The binder covers a face of its target where helices meet a pair of strands. Acidic and basic side chains are scattered across both, with a few hydrophobic residues among them. The target is an ArnR1-like winged helix-turn-helix domain-containing protein from candidate division MSBL1, and the sequence here may be just one domain of it.

Target sequence: MARSRCEIVSDILETVKNENDCKKTTIIRLANLDWDMASKYLNDLDKDGFLESFEDESKGNEVFELSKKGKLLLKSLKKIRKICTIL

The binder is a 117-residue nanobody that meets this face mainly through its three variable loops, CDR1, CDR2 and CDR3.

Starting binder: EVQLVESGGGLVQPGGSLRLSCVGSGRDVNNYSKGWYRQAPGQEPEFLARIRLSGKIAYADSVKGRFTISRDLAKSTVYLQMDYLKPEDTAVYYCNAFKWYLKEEAWGQGTQVTVSS

Here is the predicted structure of the unmutated complex.
């Protein structure tokens, strides 16, 4: 069954929350995306301030982390997902 | 577009304090991480402090313990409290708004801080 957009966002935010030094390739792999989907969702999530990226000083890789806003969104989405799973 | 306006600079004696303010405007201004830099004449810009969207804060070693970054999201304002100022802190201080992933950056016009007897 195809995931809803909210389910995809939840999977992305969960991945970023749980993975140390979370790279774009990590998000693609663990949130089960392709490159085009990941780019589209990450652009929107960064633009609206739910996550941000920065350069990892030790390796120069781009890594992602949740904003405070992103953490709150993830909590809300997990509650919704729980309800929808019961149905 | 994000716009930033610094204020609060001026002349202060060694050992004194100043609080700089950076008022942001524009859609999505609170979705950018904010930082402070300074530049003295003939020198490269120096990073001072950054507050990320997560709330995590980083300071340059040169100012740790003397400078404090903070923000008031309701006013879209970022502050730099500068205590125990030294003549070597004399510079133009700049506010920066940044998004690495989208490669978007904005700078304020700068505010002069002069520490002298």
């Amino acid at each position: 069954m195809a995931r809803s957009r909210c389910e995809i966002v939840s999977d992305i935010l969960e991945t970023v929350k749980n993975e140390n030094d979370c790279k774009k390739t990590t998000i693609i792999r663990l949130a089960n995306l392709d490159w085009d989907m990941a780019s589209k969702y990450l652009n929107d999530l960064d633009k609206d301030g739910f996550l941000e990226s920065f350069e990892d000083e030790s390796k120069g890789n781009e890594v992602f982390e949740l904003s405070k806003k992103g953490k709150l969104l993830l909590k809300s989405l997990k509650k919704i997902r729980k309800i929808c799973t019961i149905l | 577009e994000v716009q930033l306006v610094e204020s609060g600079g001026g002349l202060v004696q060694p050992g004194g304090s100043l609080r700089l303010s950076c008022v942001g405007s524009g859609r999505d201004v609170n979705n950018y991480s904010k930082g402070w830099y300074r530049q003295a004449p003939g020198q490269e810009p120096e990073f001072l402090a950054r507050i990320r969207l997560s709330g995590k804060i980083a300071y340059a070693d040169s100012v740790k313990g003397r400078f404090t970054i903070s923000r008031d999201l309701a006013k879209s304002t970022v502050y730099l409290q500068m205590d125990y100022l030294k003549p070597e802190d004399t510079a133009v201080y700049y506010c920066n708004a940044f998004k690495w992933y989208l490669k978007e950056e904005a700078w304020g016009q700068g505010t002069q801080v002069t520490v002298s007897s």

Every structure and binding effect described here is a computational prediction, not a measurement. Residues are numbered sequentially along each chain, without an antibody numbering scheme. Each variant is built on and compared with the parent, meaning the best design so far.

## Variant 1: position 53

Our model suggests that changing leucine 53 to proline severely hinders recognition of the target. In the parent, this CDR2 leucine rests against the target's Gly49, Glu52 and Ser67, and its backbone hydrogen-bonds to Glu52 and to the backbone of Lys68. With proline, no reliable binding pose emerges. Proline has no amide hydrogen and restricts the backbone, so it plausibly disrupts this close fit. Leu53 stays.

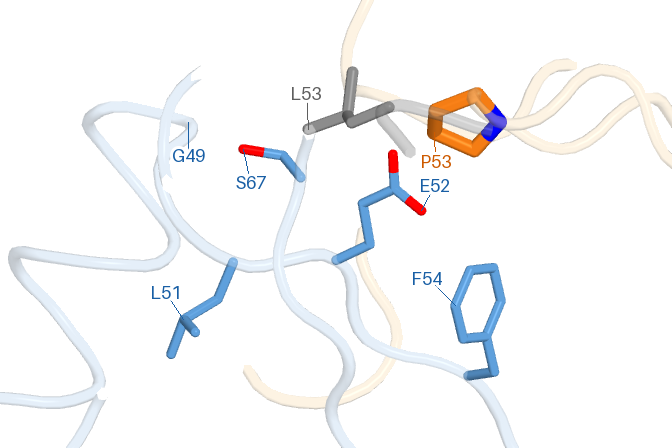
Leucine 53 to proline near the target's Gly49, Glu52 and Ser67, with the old side chain gray, the new one orange and target residues blue. Dashes in these pictures mark polar contacts in a single prediction; only those that persist from model to model count as bonds in the text.

## Variant 2: position 28

In the aspartate 28 to glycine variant, the predicted interaction with the target is strengthened. The CDR1 aspartate only grazes the target's Lys47, and glycine makes no lasting contact, so the contacts do not explain the gain. Glycine may let the loop adopt a more comfortable shape. This variant becomes the parent.

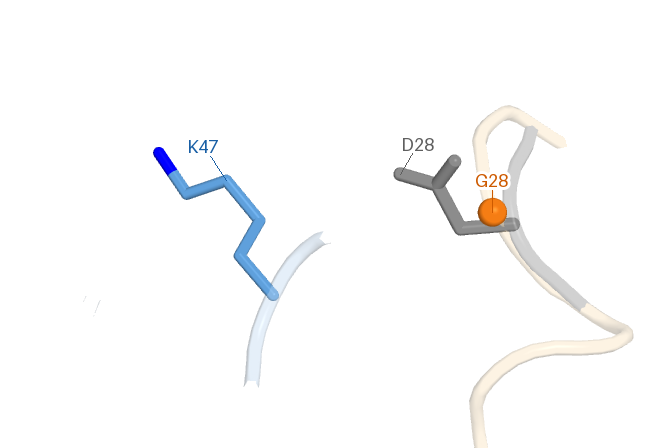
Aspartate 28 to glycine, shown with the target's Lys47.

## Variant 3: positions 52 and 53

Changing arginine 52 to lysine and leucine 53 to histidine likely disfavors complex formation strongly. The parent's Arg52, in CDR2, lies against the target's Phe54 and forms a salt bridge with Glu65, while Leu53 makes the contacts described above. The variant has no dependable pose. Lysine keeps the charge but lacks arginine's flat end, and histidine puts a polar ring in place of a hydrophobic chain. Either could be responsible, and neither is kept.

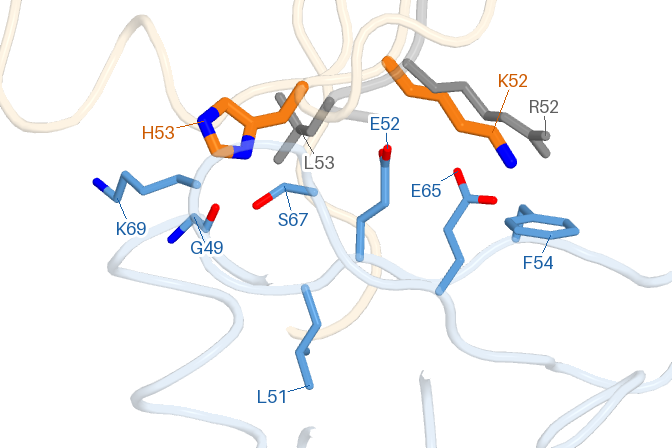
Leucine 53 to histidine and arginine 52 to lysine, overlaid on the parent's pose near the target's Gly49, Glu52, Phe54 and Glu65.

## Variant 4: positions 56 and 99

Against the parent, changing lysine 56 to arginine and lysine 99 to arginine likely loses on binding by a wide margin. At position 56 in CDR2, either residue forms a salt bridge with the target's Glu65. At position 99 in CDR3, arginine keeps the salt bridge to the target's Asp46 and reaches Lys47, but loses lysine's hydrogen bond to the Asp46 backbone.

Elsewhere, the binder's Asn31 and Tyr101 lose hydrogen bonds to the target's Lys69 and Lys24, respectively, and its Leu53 leaves Gly49. These scattered losses suggest that the binder shifts, even though its charges are conserved. The parent is unchanged.

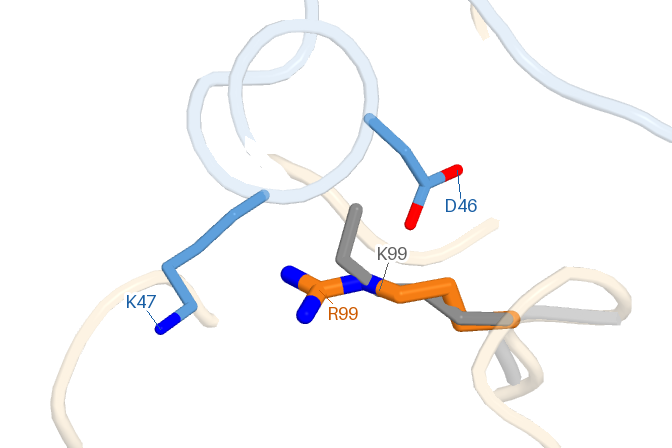
Lysine 99 to arginine beside the target's Asp46 and Lys47.

## Variant 5: positions 52, 55 and 100

Together, arginine 52 to tyrosine, glycine 55 to aspartate and tryptophan 100 to leucine are predicted to enhance affinity. Tyr52 gives up arginine's contacts with the target's Phe54 and Glu65 and leans on Glu52. In the same loop, Gly55 scarcely reaches the target's Lys68, whereas Asp55 forms a salt bridge with it. An unfavorable approach between that lysine and the binder's framework Arg71 also disappears.

In CDR3, Leu100 covers the same strand residues as tryptophan: the target's Ser53, Phe54, Glu55 and Glu62. The binder's Tyr101 gains a backbone hydrogen bond to Glu62, while its Ser54 loses a hydrogen bond to Glu65. This comparison cannot divide the credit among the edits, and all three pass into the new parent.

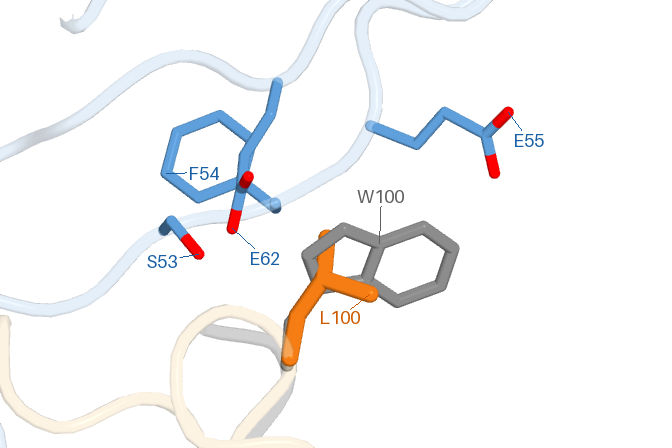
Tryptophan 100 to leucine against the target's Ser53, Phe54, Glu55 and Glu62.

## Variant 6: positions 99, 101 and 102

With lysine 99 to glutamate, tyrosine 101 to phenylalanine and leucine 102 to serine, binding probably deteriorates sharply. In the parent, these CDR3 residues all touch the target's helical Asp46. Tyr101 also lies on Leu42 and Phe64 and hydrogen-bonds to Lys24 and Asn43, while Leu102 covers Asn43 and Lys47. No credible pose is found for the variant. It places a negative charge where Asp46 had a positive partner, removes a hydroxyl and shrinks a hydrophobic side chain, any of which could contribute. The edits are dropped.

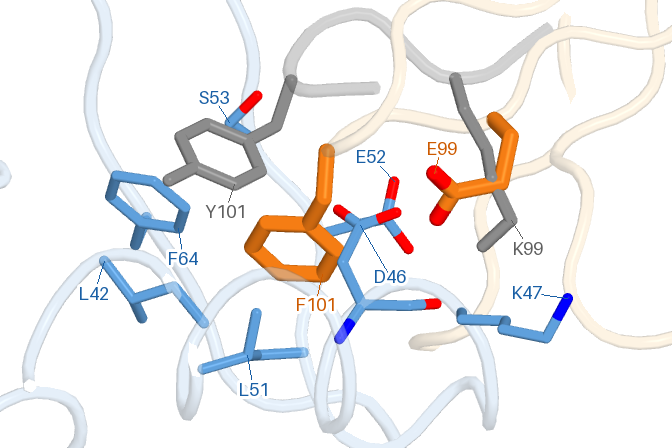
Tyrosine 101 to phenylalanine and lysine 99 to glutamate, overlaid on the parent's pose near the target's Leu42, Asp46, Lys47 and Phe64.

## Variant 7: position 100

Our model suggests that returning leucine 100 to tryptophan hinders recognition of the target. Both side chains touch the target's Ser53, Phe54, Glu55 and Glu62. With tryptophan, the binder's Ser54 regains its hydrogen bond to Glu65, but Tyr101 loses its backbone bond to Glu62. The bulky ring may keep CDR3 from settling against the strands. Because this edit is made alone, it shows that leucine is favored over tryptophan in this parent, and Leu100 remains.

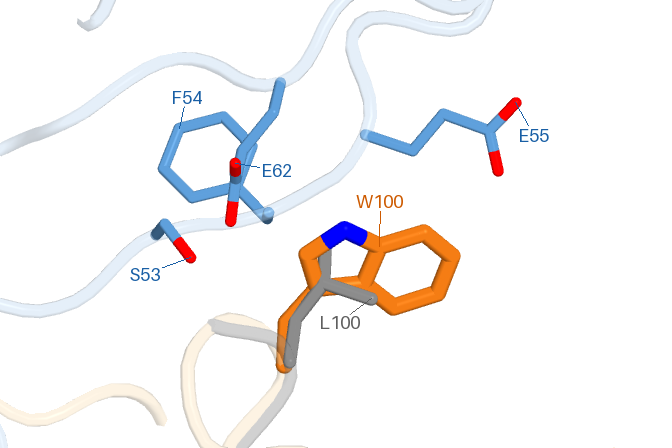
Leucine 100 to tryptophan against the target's Ser53, Phe54, Glu55 and Glu62.

## Variant 8: positions 53 and 102

In the variant with leucine 53 to tyrosine and leucine 102 to alanine, the predicted interaction is greatly weakened. The parent's Leu53 sits by the target's Gly49, Glu52 and Ser67, and its Leu102 covers Asn43, Asp46 and Lys47. The modelled variant finds no convincing placement. Tyrosine may crowd the first site, and alanine may leave the second uncovered, but the effects cannot be separated. Both leucines are retained.

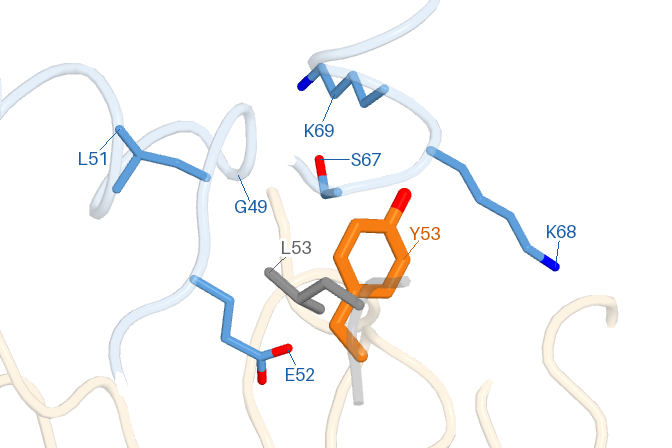
Leucine 53 to tyrosine near the target's Gly49, Glu52, Ser67 and Lys68.

## Variant 9: positions 100 and 101

Changing leucine 100 to valine and tyrosine 101 to phenylalanine likely disfavors complex formation to a large degree. The shorter valine still touches the target's Ser53 and Phe54 but no longer reaches Glu55 or Glu62. Phe101 stays on the target's Leu42 and Phe64, yet it cannot make the hydroxyl's hydrogen bonds to Lys24 and Asn43, and it loses all contact with Glu62. Both positions thus let go of Glu62, which may loosen the loop. The parent stands.

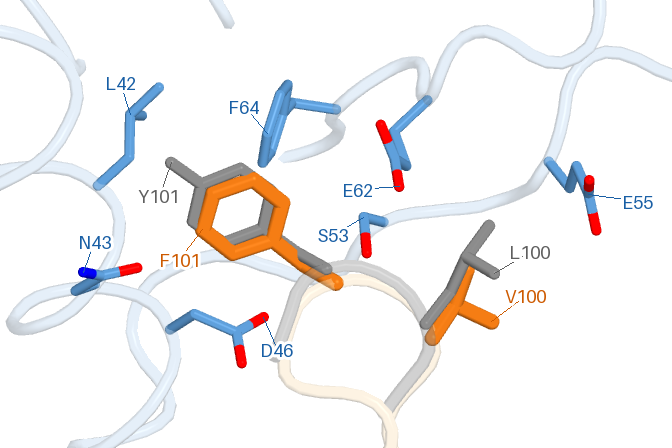
Tyrosine 101 to phenylalanine and leucine 100 to valine, with the target's Leu42, Asn43, Ser53, Glu55, Glu62 and Phe64.

## Variant 10: position 101

Against the parent, tyrosine 101 to glutamine likely ties on binding. Glutamine gives up the hydrogen bonds to the target's Lys24 and Asn43 and forms new ones to Asp46 and the backbone of Leu42. It still rests on Leu42 and Phe64, and it keeps the loop's backbone bonds to Ser53 and Glu62. An aromatic ring therefore seems dispensable if the replacement can both pack and find polar partners. With no clear gain, Tyr101 stays.

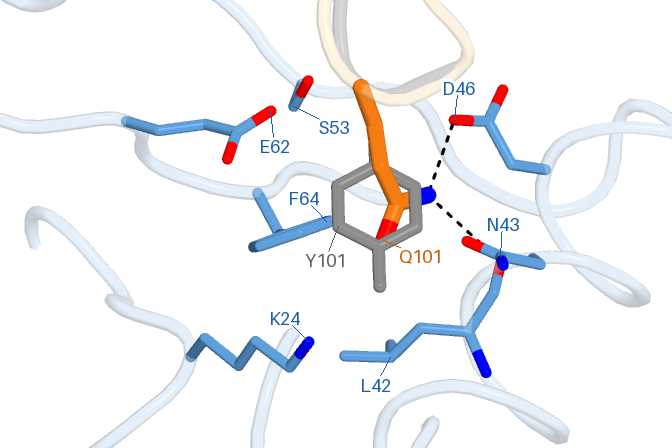
Tyrosine 101 to glutamine among the target's Lys24, Leu42, Asn43, Asp46 and Phe64.

## Variant 11: position 99

Lysine 99 to tryptophan is predicted to reduce affinity greatly. Lysine engages both the carboxylate and the backbone of the target's Asp46, whereas the tryptophan variant yields no trustworthy pose. This single edit isolates the position, and it suggests that the site suits a slender, positive side chain. That reading also fits the earlier variants carrying arginine or glutamate here. Lys99 is kept.

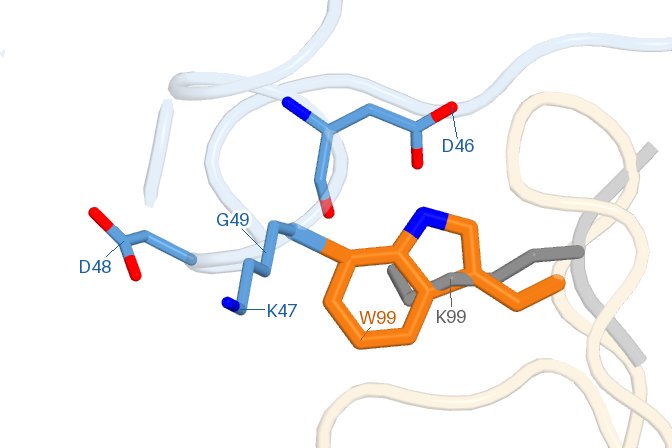
Lysine 99 to tryptophan near the target's Asp46, Lys47, Asp48 and Gly49.

## Variant 12: positions 99 and 101

With lysine 99 to glutamate and tyrosine 101 to isoleucine, binding probably deteriorates severely. The parent pairs Lys99 with the target's Asp46 and sets Tyr101 between helix and strands, but the variant cannot be placed with confidence. Repulsion between glutamate and Asp46 is a plausible cause. Isoleucine also lacks the side-chain hydrogen bonding that tyrosine and glutamine share, so it may contribute. Neither edit is adopted.

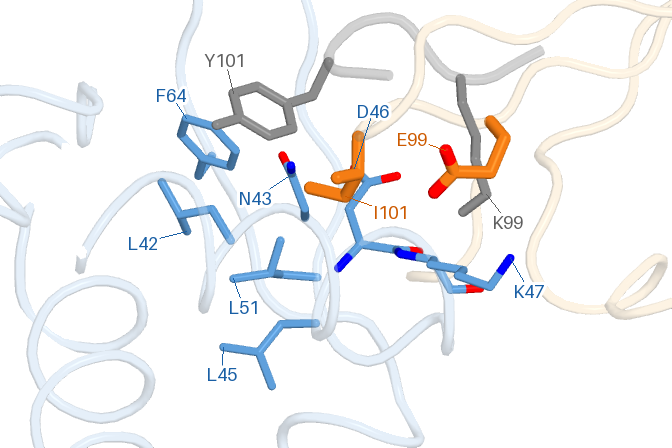
Tyrosine 101 to isoleucine and lysine 99 to glutamate, overlaid on the parent's pose near the target's Leu42, Asn43, Asp46 and Phe64.

## Variant 13: positions 56 and 98

Our model suggests that changing lysine 56 to arginine and phenylalanine 98 to leucine enhances recognition of the target. Arg56 keeps the salt bridge to the target's Glu65 and now lies against Phe54, a pairing that suits its flat, charged end. The binder's Ser54 also recovers its hydrogen bond to Glu65. Position 98 in CDR3 makes no persistent target contact with either residue, though it could influence the loop's shape, so the credit remains shared.

Arg56 also appears in variant 4. Its acceptance here points toward Arg99 as the trouble there, although the parents differ. Both present edits are carried forward.

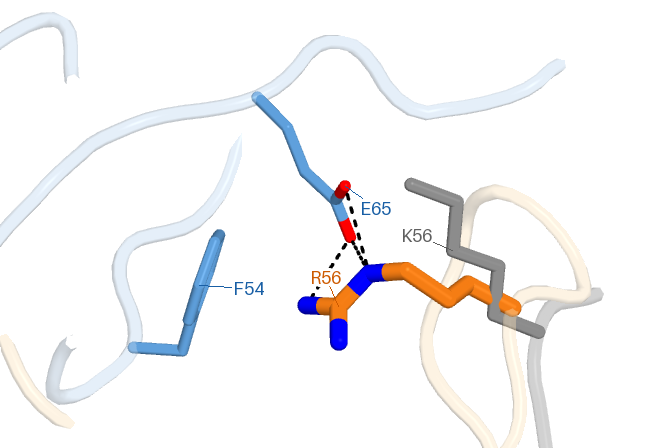
Lysine 56 to arginine beside the target's Phe54 and Glu65.

## Variant 14: positions 31, 54 and 55

In the variant with asparagine 31 to phenylalanine, serine 54 to proline and aspartate 55 to serine, the computed interaction is much weaker. The parent's Asn31, in CDR1, hydrogen-bonds to the target's Lys69 and to the backbone of Lys47 and Asp48. Its Ser54 bonds to Glu65, and Asp55 pairs with Lys68. No reliable pose remains. Each edit removes a polar group that had a partner, and proline may also distort CDR2, so no single cause stands out. All three are discarded.

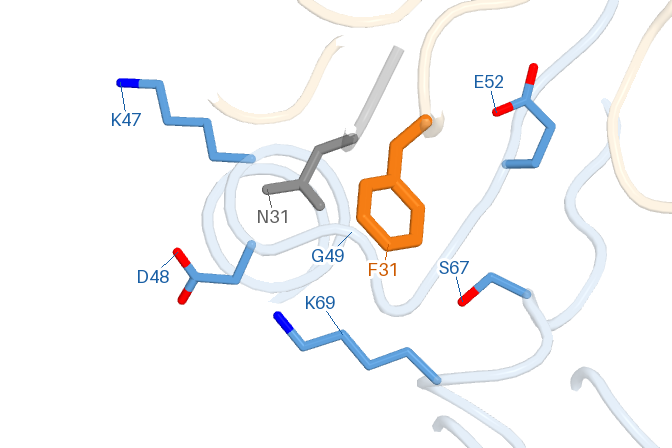
Asparagine 31 to phenylalanine near the target's Lys47, Asp48, Gly49 and Lys69.

## Variant 15: position 56

Changing arginine 56 to glutamate likely disfavors complex formation. The contact with the target's Phe54 disappears, and the salt bridge to Glu65 gives way to neighboring negative charges. Since nothing else is edited, this supports a preference for positive charge here. Arg56 remains.

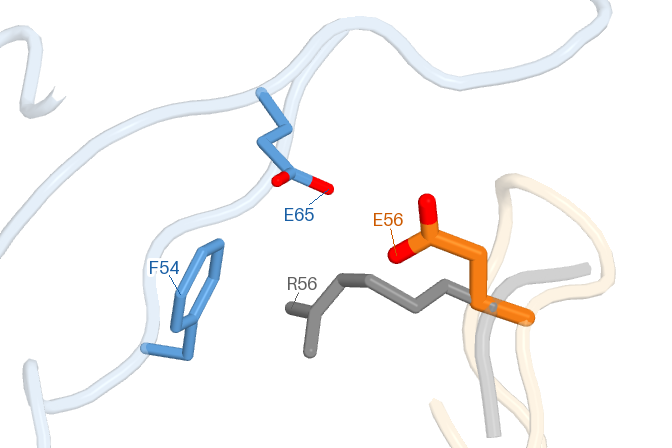
Arginine 56 to glutamate beside the target's Phe54 and Glu65.

## Variant 16: positions 52, 53 and 56

Against the parent, changing tyrosine 52 to arginine, leucine 53 to phenylalanine and arginine 56 to isoleucine likely loses heavily on binding. The parent's Tyr52 now touches both Glu52 and Phe54 of the target, whereas arginine holds only Phe54. Phe53 loses leucine's packing on the target's Glu52 and its backbone bond to Lys68, and Ile56 merely brushes Glu65.

The binder's Ser54 gains hydrogen bonds to Glu52, but Asp55 loses its salt bridge and Asn31 loses its bonds to Asp48 and Lys69. The reshaped CDR2 seems to unsettle CDR1 as well. The parent is retained.

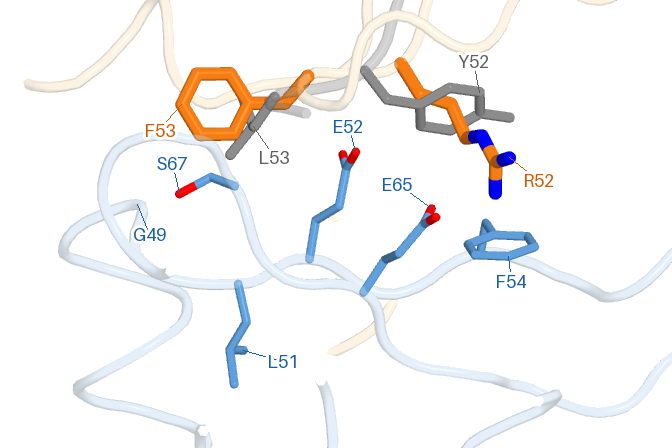
Leucine 53 to phenylalanine and tyrosine 52 to arginine, with the target's Gly49, Glu52, Phe54, Glu65 and Ser67.

## The resulting design

The best design overall is variant 13, which carries Gly28, Tyr52, Asp55, Arg56, Leu98 and Leu100. It is predicted to bind far better than the starting nanobody, and its interface is modelled with confidence.

Final binder: EVQLVESGGGLVQPGGSLRLSCVGSGRGVNNYSKGWYRQAPGQEPEFLARIYLSDRIAYADSVKGRFTISRDLAKSTVYLQMDYLKPEDTAVYYCNALKLYLKEEAWGQGTQVTVSS

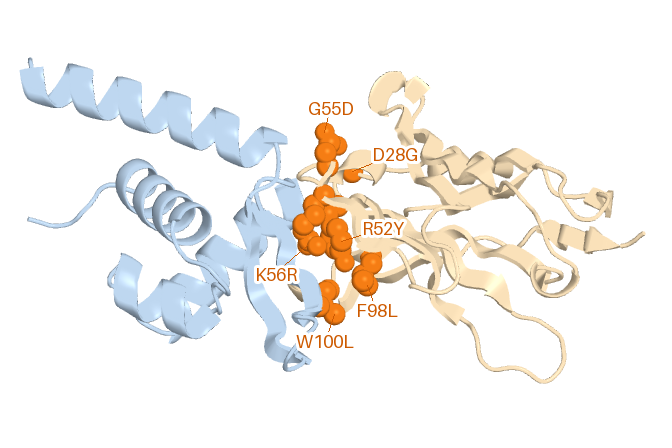
The final complex, with the target pale blue, the binder pale orange and the side chains that differ from the start as orange spheres.

## What this target wants from a binder

In CDR3, the predictions favor a lysine at position 99 to meet the target's Asp46, and a leucine at 100 to lie along the strands. Position 101 suits a side chain that both packs on the target's Leu42 and Phe64 and forms hydrogen bonds, as tyrosine and glutamine do. Leu102 covers the adjacent helix, although it is never tested alone.

In CDR2, they favor Leu53 by the target's Gly49, Glu52 and Ser67, and a positive residue at 56 facing Glu65. Tyr52 on the strand and Asp55 opposite the target's Lys68 belong to the preferred combination, though their separate contributions are unknown. The binder's Ser54 and Asn31 add hydrogen bonds, the latter anchoring CDR1 at the end of a target helix.

The predictions argue against proline at 53, tryptophan at 99 or 100, and negative charge facing the target's Glu65 or, less directly, Asp46. Rings at 53 and smaller residues at 102 appear only in combinations that fare poorly. Overall, the modelled surface favors matched charges and side chains sized to let the binder's backbone keep its hydrogen bonds to the target.